Q: The target is a bacterial lipoyl-binding domain-containing protein: MKMSIKMPRVGDTVDEVYLIMWKVAVGDVISVGSMIMEVETDKATVEVPSPVAGTVMELLYREGDEIKTGTAIVICESN

The starting nanobody, numbered sequentially along its chain, is: QVQLVESGGGSVQAGGSLRLSCAASGSTISDYSMGWFRQAPGKEREGVAALNVAYGLIYYADSVKGRFTVSLDNAKNTVYLQMNSLKPEDTALYYCAASSNLDVFGLDPDEFDYWGQGTQVTVSA

Predicted structure:
């Protein structure tokens, strides 16, 4: 079963962030709470966990990209 | 009401490491947003790292990113700050703090309600 992970809101007024680095790669098995990426806001660096368990199938952004809250960032396969 | 007690401070040479602990009592730390703050003499208190427990987000000040790591041990009701590659500018009194507001985003000390008494970290050149 294929699932998309979406970019969570990381601040009350933060609508978009910059992707600093992925902490996972395609083929990695992740659990709920696994840190998947590090992003930068104007105020802080934020480590973002996965809300789901599964195998990483796709990473939908490249390092340096701007990511809007609510857009798909990772495609995972569960089971 | 949660009570917080920091420990693990001390003196180290630049490049050294320390691990701070914040033992909580009176409440479970999973019910709070937790943070680490520091204050050097003559400066305002500044955020170092914070854990938004409701969403699992971890915030770091840019000045400590890549050198400091926050972690939890729920079984011990304790929050840790692992400090590596310490610099003289990290010298400060370090505080553990908790917010009853689970929706705290970022490193603003005004969002935190409960504070420990602090543990001193001194980094010599």
């Amino acid at each position: 079963m294929k699932m998309s992970i979406k970019m969570p809101r990381v601040g009350d007024t933060v609508d978009e962030v910059y992707l600093i680095m992925w902490k996972v790669a395609v083929g990695d098995v992740i659990s709920v709470g696994s840190m998947i990426m590090e992003v930068e806001t104007d105020k802080a660096t934020v480590e973002v966990p996965s809300p789901v368990a599964g195998t990483v199938m796709e990473l939908l952004y490249r390092e340096g990209d701007e990511i809007k809250t609510g857009t798909a960032i990772v495609i995972c396969e569960s089971n | 009401q949660v009570q917080l007690v920091e420990s693990g401070g001390g003196s180290v040479q630049a490049g050294g490491s320390l691990r701070l602990s914040c033992a909580a009592s009176g409440s479970t730390i999973s019910d709070y947003s937790m943070g680490w703050f520091r204050q050097a003499p003559g400066k305002e208190r500044e955020g170092v790292a914070a854990l938004n427990v409701a969403y699992g987000l971890i915030y770091y000040a840019d000045s400590v990113k890549g050198r400091f790591t926050v972690s939890l041990d729920n079984a011990k009701n304790t929050v840790y700050l692992q400090m590596n590659s310490l610099k003289p500018e990290d010298t400060a009194l370090y505080y553990c703090a908790a917010s009853s507001n689970l929706d705290v985003f970022g490193l603003d000390p005004d969002e935190f309600d409960y504070w420990g008494q602090g543990t001193q970290v001194t980094v010599s050149a």

A: The structures and binding effects that follow may be plausible, but they are computed, not measured.

Q: State whether p.Leu57Glu, in the nanobody's CDR2 loop, is favourable or unfavourable for binding.

A: Strongly unfavourable, by prediction. Binder Leu57 rests against target Val10, Val46 and Val48, whereas the glutamate variant finds no reliable binding position. Burying a charge among these valines is probably costly.

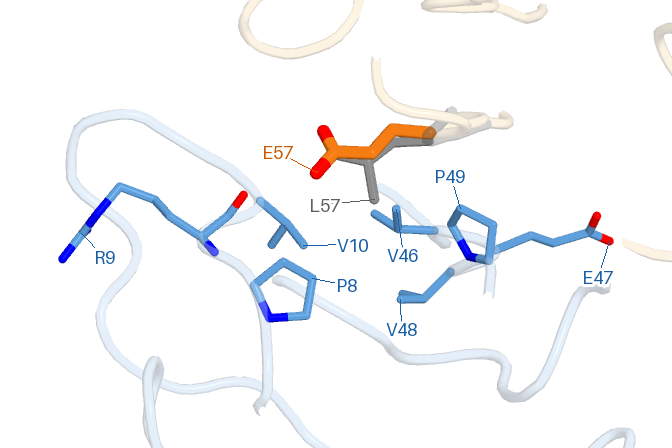
p.Leu57Glu overlaid on the baseline pose near target Val10, Val46 and Val48, with the old side chain gray, the new orange and target residues blue. The close-ups each come from a single predicted structure, whose polar contacts are dashed; the description keeps to bonds found in a majority of the models.

Q: Characterise the binding outcome of p.Leu57Asp.

A: Predicted binding is severely impaired. Aspartate offers the same valines a shorter charged side chain, and no convincing complex emerges, probably for the same reason.

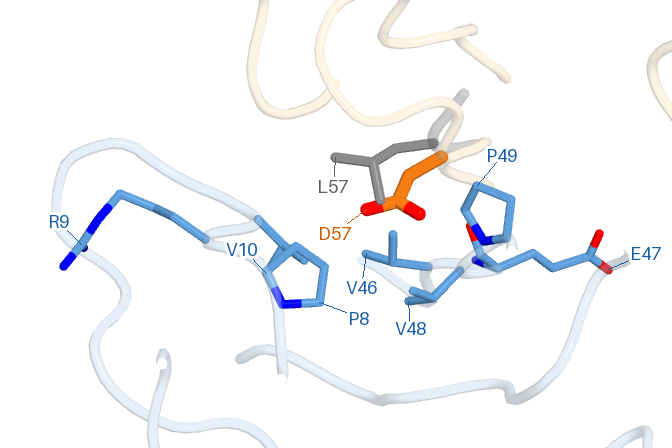
p.Leu57Asp on the baseline pose, beside target Val10, Val46 and Val48.

Q: Is it true that p.Leu57Ile/p.Tyr59Trp would leave binding unaffected?

A: No, predicted binding drops sharply. Binder Tyr59 hydrogen-bonds to the backbone of target Val10 and touches Val46. Tryptophan lacks its hydroxyl, while isoleucine branches earlier than leucine. Either change could explain why the variant cannot be placed reliably.

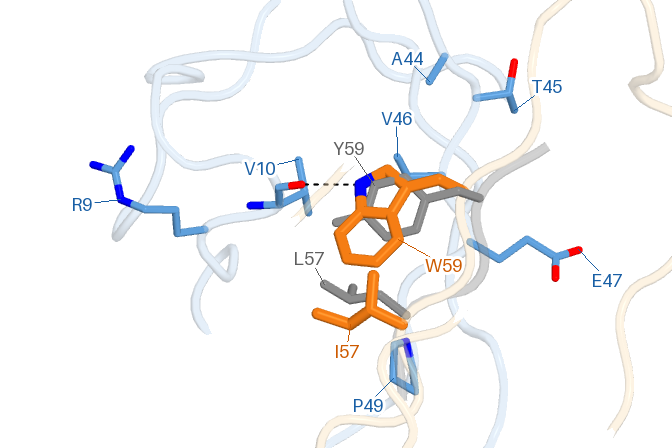
p.Leu57Ile/p.Tyr59Trp near target Val10, Thr45 and Val46.

Q: Would a p.Tyr55Asp/p.Tyr59Gln variant lose grip on the target?

A: Yes, its modelled grip loosens greatly, leaving no clear pose. Binder Tyr55 only grazes target Pro49, so losing Tyr59's ring and hydroxyl seems the likelier cause, though the substitutions are not separated.

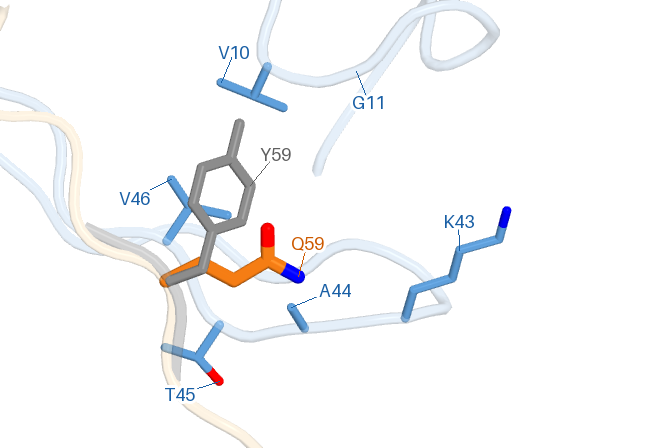
p.Tyr59Gln on the baseline pose, near target Val10 and Val46.

Q: Is p.Ile58Trp/p.Phe105Leu favourable or unfavourable?

A: Very unfavourable in the model, with no dependable placement. Binder Ile58 lies against target Met35 and pairs backbones with Glu47, while Phe105, in CDR3, covers target Val10 and Gly11. Tryptophan may crowd the first site, or leucine may cover the second poorly.

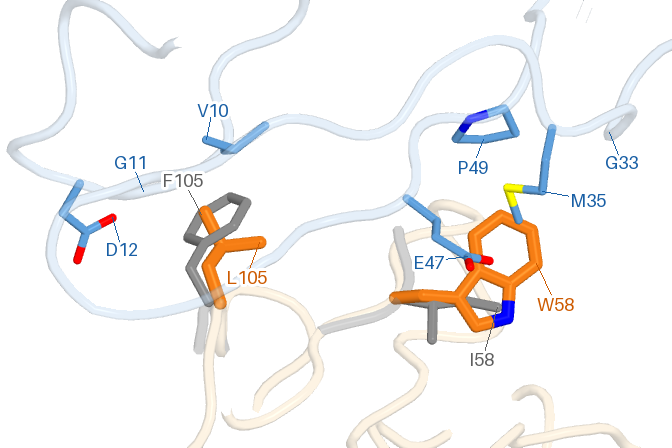
p.Ile58Trp/p.Phe105Leu on the baseline pose, with target Val10, Gly11, Met35 and Glu47.

Q: Characterise the outcome of p.Gly56Ser/p.Leu57Thr.

A: Computed binding is badly impaired and the pose uncertain. Binder Gly56 skims target Met35, Glu47 and Pro49, where a side chain may not fit. Threonine also offers the target's valines less hydrophobic surface than leucine.

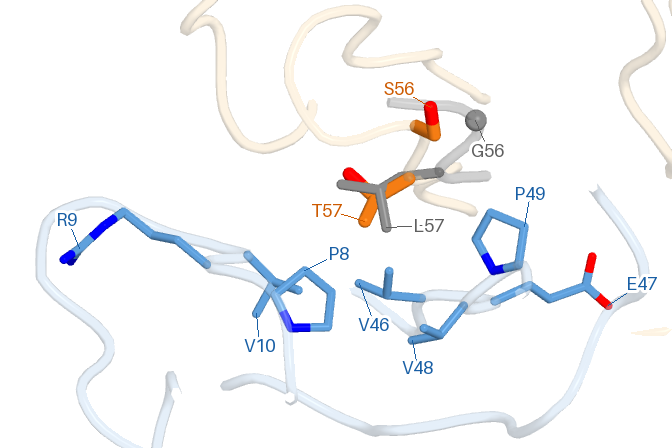
p.Gly56Ser/p.Leu57Thr beside target Val10 and Val46 through Pro49.

Q: Would p.Tyr59Val/p.Phe105Gln leave binding unaffected?

A: No, binding is expected to fall steeply. The binder loses both aromatic side chains that meet target Val10, and valine's side chain cannot replace tyrosine's hydrogen bond. Either loss could account for the lack of a settled pose.

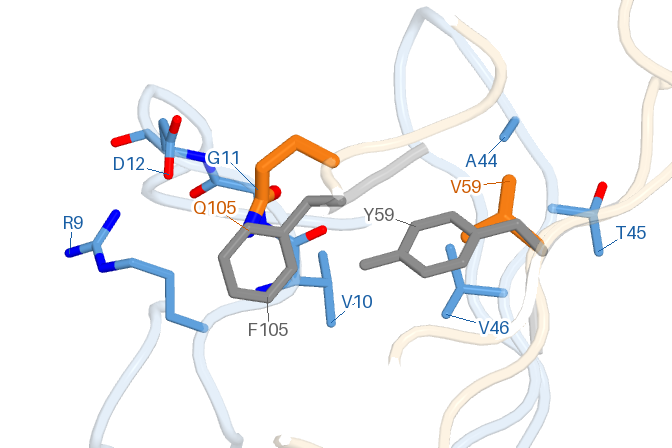
p.Tyr59Val/p.Phe105Gln on the baseline pose, near target Val10, Gly11 and Val46.

Q: Would p.Leu57Tyr/p.Ile58Met loosen the grip?

A: Yes, drastically, according to the prediction, which yields no trustworthy complex. Tyrosine may push a hydroxyl into the target's valine patch, while flexible methionine may support backbone pairing with target Glu47 less well than isoleucine.

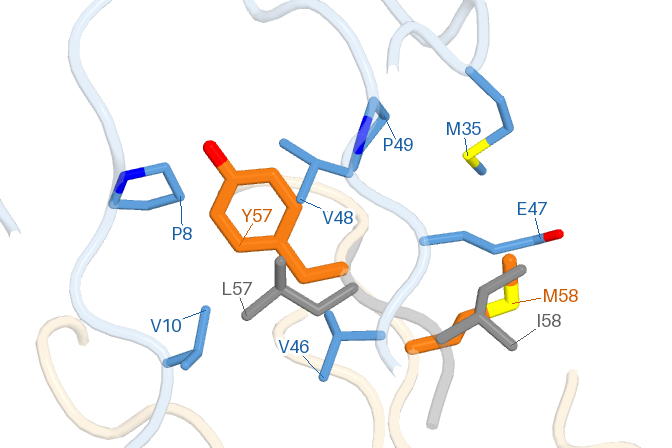
p.Leu57Tyr/p.Ile58Met with target Val10, Met35, Val46 and Glu47.

Q: State whether p.Leu107Phe is favourable or unfavourable.

A: Favourable, by prediction. Leu107, in the binder's CDR3, hardly reaches target Ala44, but phenylalanine packs against it. Binder Phe105 also gains contact with target Asp12, suggesting that the larger ring helps seat the loop. This variant becomes the baseline.

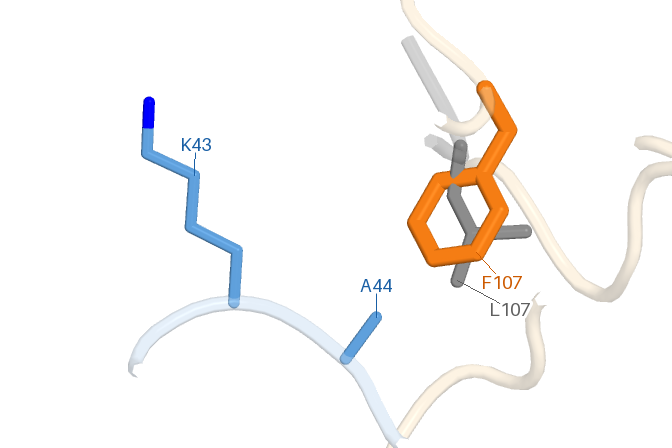
p.Leu107Phe beside target Lys43 and Ala44.

Q: On that baseline, characterise p.Ile58Gln/p.Tyr59Phe.

A: Modelled binding is greatly impaired, without a reliable pose. Phenylalanine keeps the ring but cannot hydrogen-bond to target Val10, and glutamine puts a polar group by target Met35. This round cannot apportion the blame.

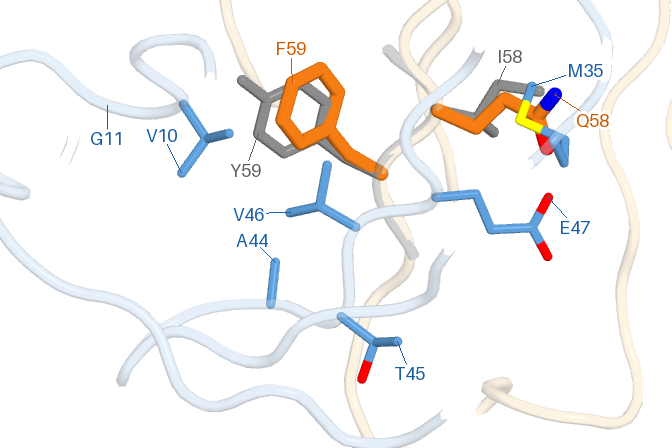
p.Ile58Gln/p.Tyr59Phe on the baseline pose, near target Val10, Met35 and Val46.

Q: Is it true that p.Phe105Gly/p.Asp108Glu would make no difference?

A: No, predicted binding plunges and the placement becomes uncertain. Glycine removes the ring lying along target Arg9 through Asp12. Binder Asp108 has no lasting target contact, so the missing ring is the likelier cause.

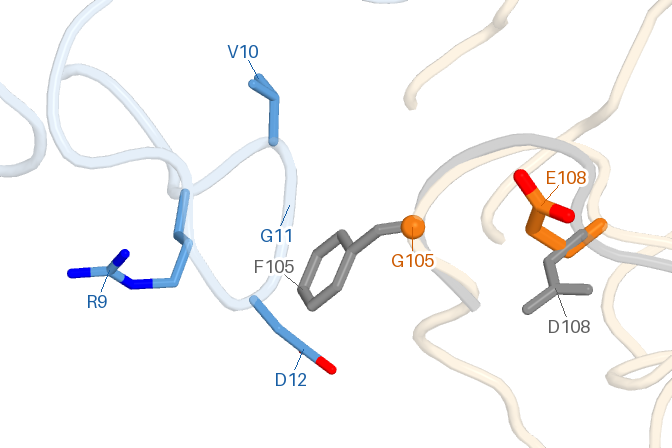
p.Phe105Gly/p.Asp108Glu with target Arg9 through Asp12.

Q: Would a p.Phe105Asp/p.Phe107Leu variant lose grip?

A: Yes, its computed grip is far weaker, with no clear binding position. Aspartate may be repelled by target Asp12, and restoring leucine gives up the ring that reaches target Ala44.

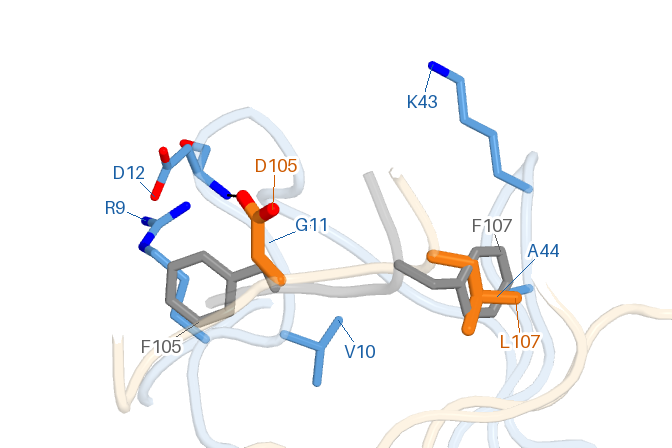
p.Phe105Asp/p.Phe107Leu near target Val10, Asp12 and Ala44.

Q: Is p.Leu57Val favourable or unfavourable?

A: Strongly unfavourable in the prediction. Binder Val57 still touches target Val10 and Val46 but loses Val48. Hydrophobicity alone appears insufficient here; the side chain probably needs reach too.

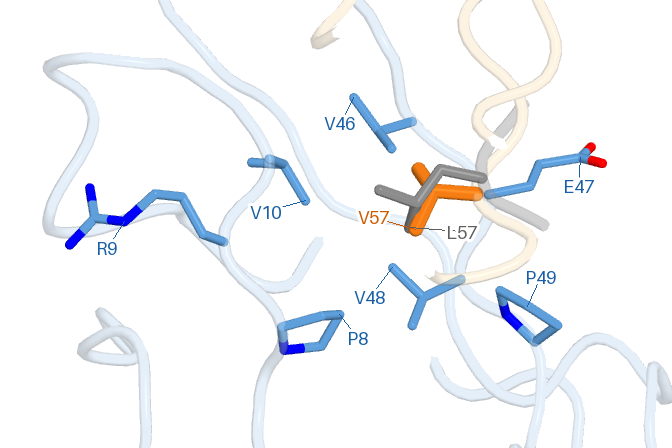
p.Leu57Val with target Val10, Val46 and Val48.

Q: Characterise the outcome of p.Gly56Val/p.Leu57Tyr.

A: Predicted binding is severely impaired, and no firm pose emerges. Valine adds bulk where glycine brushes target Glu47 and Pro49, and tyrosine again brings a hydroxyl toward the valine patch. Either could be responsible.

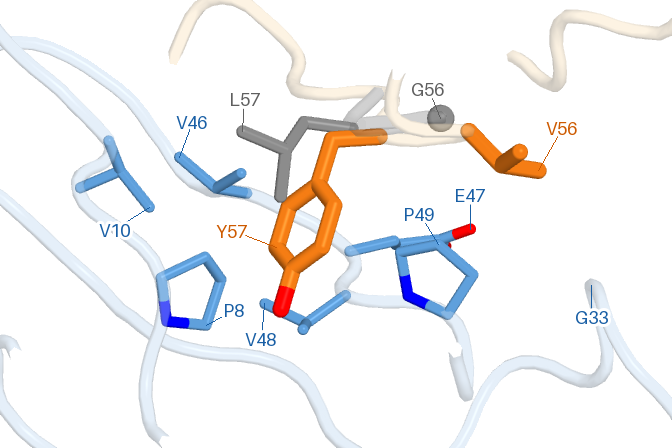
p.Gly56Val/p.Leu57Tyr on the baseline pose, near target Val10 and Val46 through Pro49.

Q: Would p.Tyr55Glu/p.Phe105His leave binding unaffected?

A: No, binding is predicted to rise. Binder Glu55 rests on target Pro8, replacing tyrosine's faint contact with Pro49. Like phenylalanine, binder His105 lies against target Arg9, Val10 and Gly11, but it adds hydrogen bonds to Asp12 and the Arg9 backbone. A polar ring plausibly suits this loop, although either substitution could supply the gain. Both join the baseline.

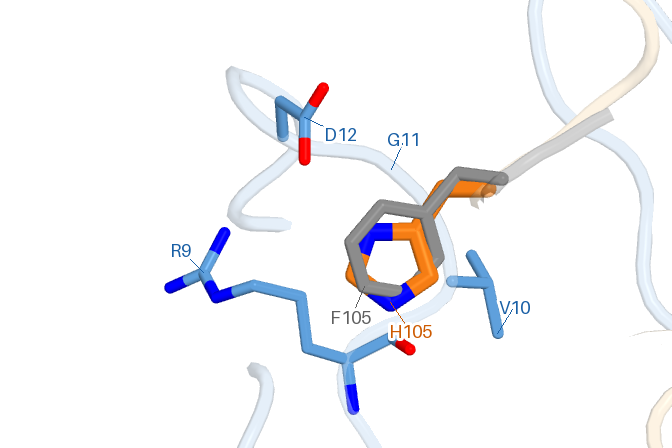
p.Phe105His beside target Arg9 through Asp12.

Q: Would p.Val53Thr/p.Leu57Phe loosen the grip?

A: No, the modelled grip tightens. Binder Phe57 keeps leucine's valine contacts and extends to target Pro8, Arg9 and Pro49, although binder His105 loses its packing and hydrogen bond with Arg9. Binder position 53 makes no steady contact before or after, so the broader ring is the likely, though unproven, source of the gain. Both substitutions carry forward.

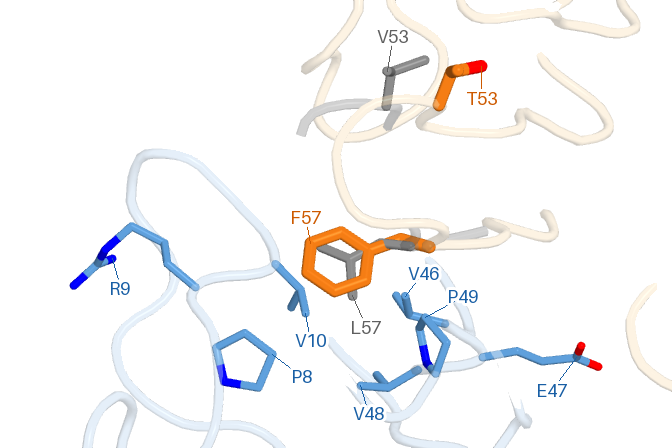
p.Val53Thr/p.Leu57Phe with target Pro8 through Val10 and Val46 through Pro49.

Q: State whether p.Gly56Leu/p.His105Val is favourable or unfavourable.

A: Highly unfavourable by prediction, with no credible pose. Valine cannot keep histidine's hydrogen bond to target Asp12, and leucine may crowd the space around binder position 56. The baseline stands.

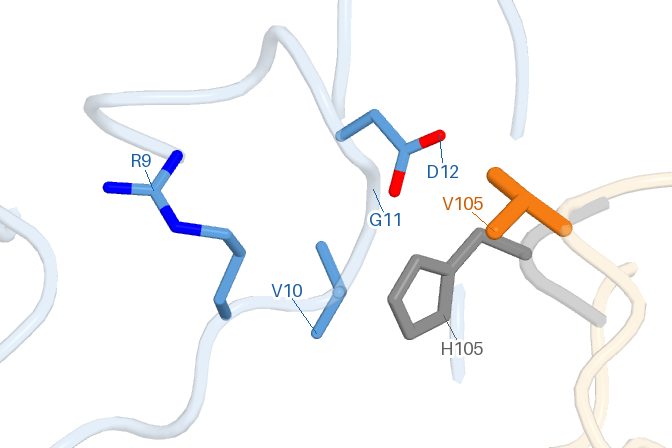
p.His105Val near target Arg9 through Asp12.

Q: Which design is best overall?

A: The one carrying p.Val53Thr/p.Tyr55Glu/p.Leu57Phe/p.Phe105His/p.Leu107Phe, whose predicted binding is far better than the starting nanobody's, with a confidently modelled interface: QVQLVESGGGSVQAGGSLRLSCAASGSTISDYSMGWFRQAPGKEREGVAALNTAEGFIYYADSVKGRFTVSLDNAKNTVYLQMNSLKPEDTALYYCAASSNLDVHGFDPDEFDYWGQGTQVTVSA

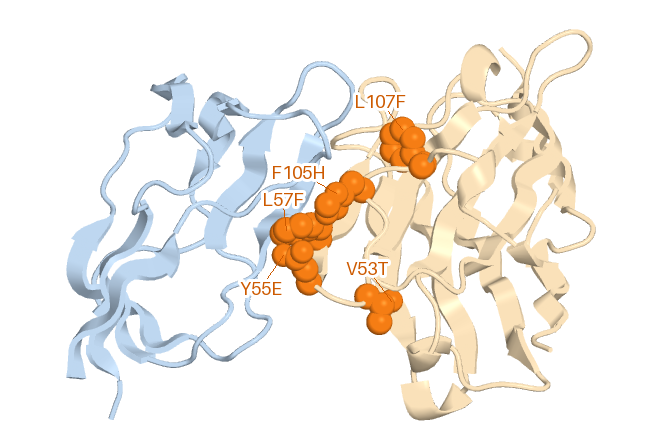
The whole final complex, with the target pale blue, the binder pale orange and side chains that differ from the start as orange spheres.

Q: What does this target want from a binder?

A: The predictions favour backbone pairing of binder Ile58 and Tyr60 with target Glu47 and Thr45, respectively, with Ile58 also resting on Met35. Beside them, binder position 57 does best with a large nonpolar side chain, phenylalanine, spanning the target's valines and prolines, while Tyr59 packs on Val10 and Val46 and hydrogen-bonds to the Val10 backbone. In CDR3, they favour a ring at 105, with histidine able to bond to target Asp12, and phenylalanine at 107 against target Ala44.

They disfavour acidic or short side chains at binder position 57. Variants that replace Gly56, Ile58 or Tyr59, put tyrosine or isoleucine at 57, or remove the ring at 105 also fare badly, though those warnings all come from paired substitutions.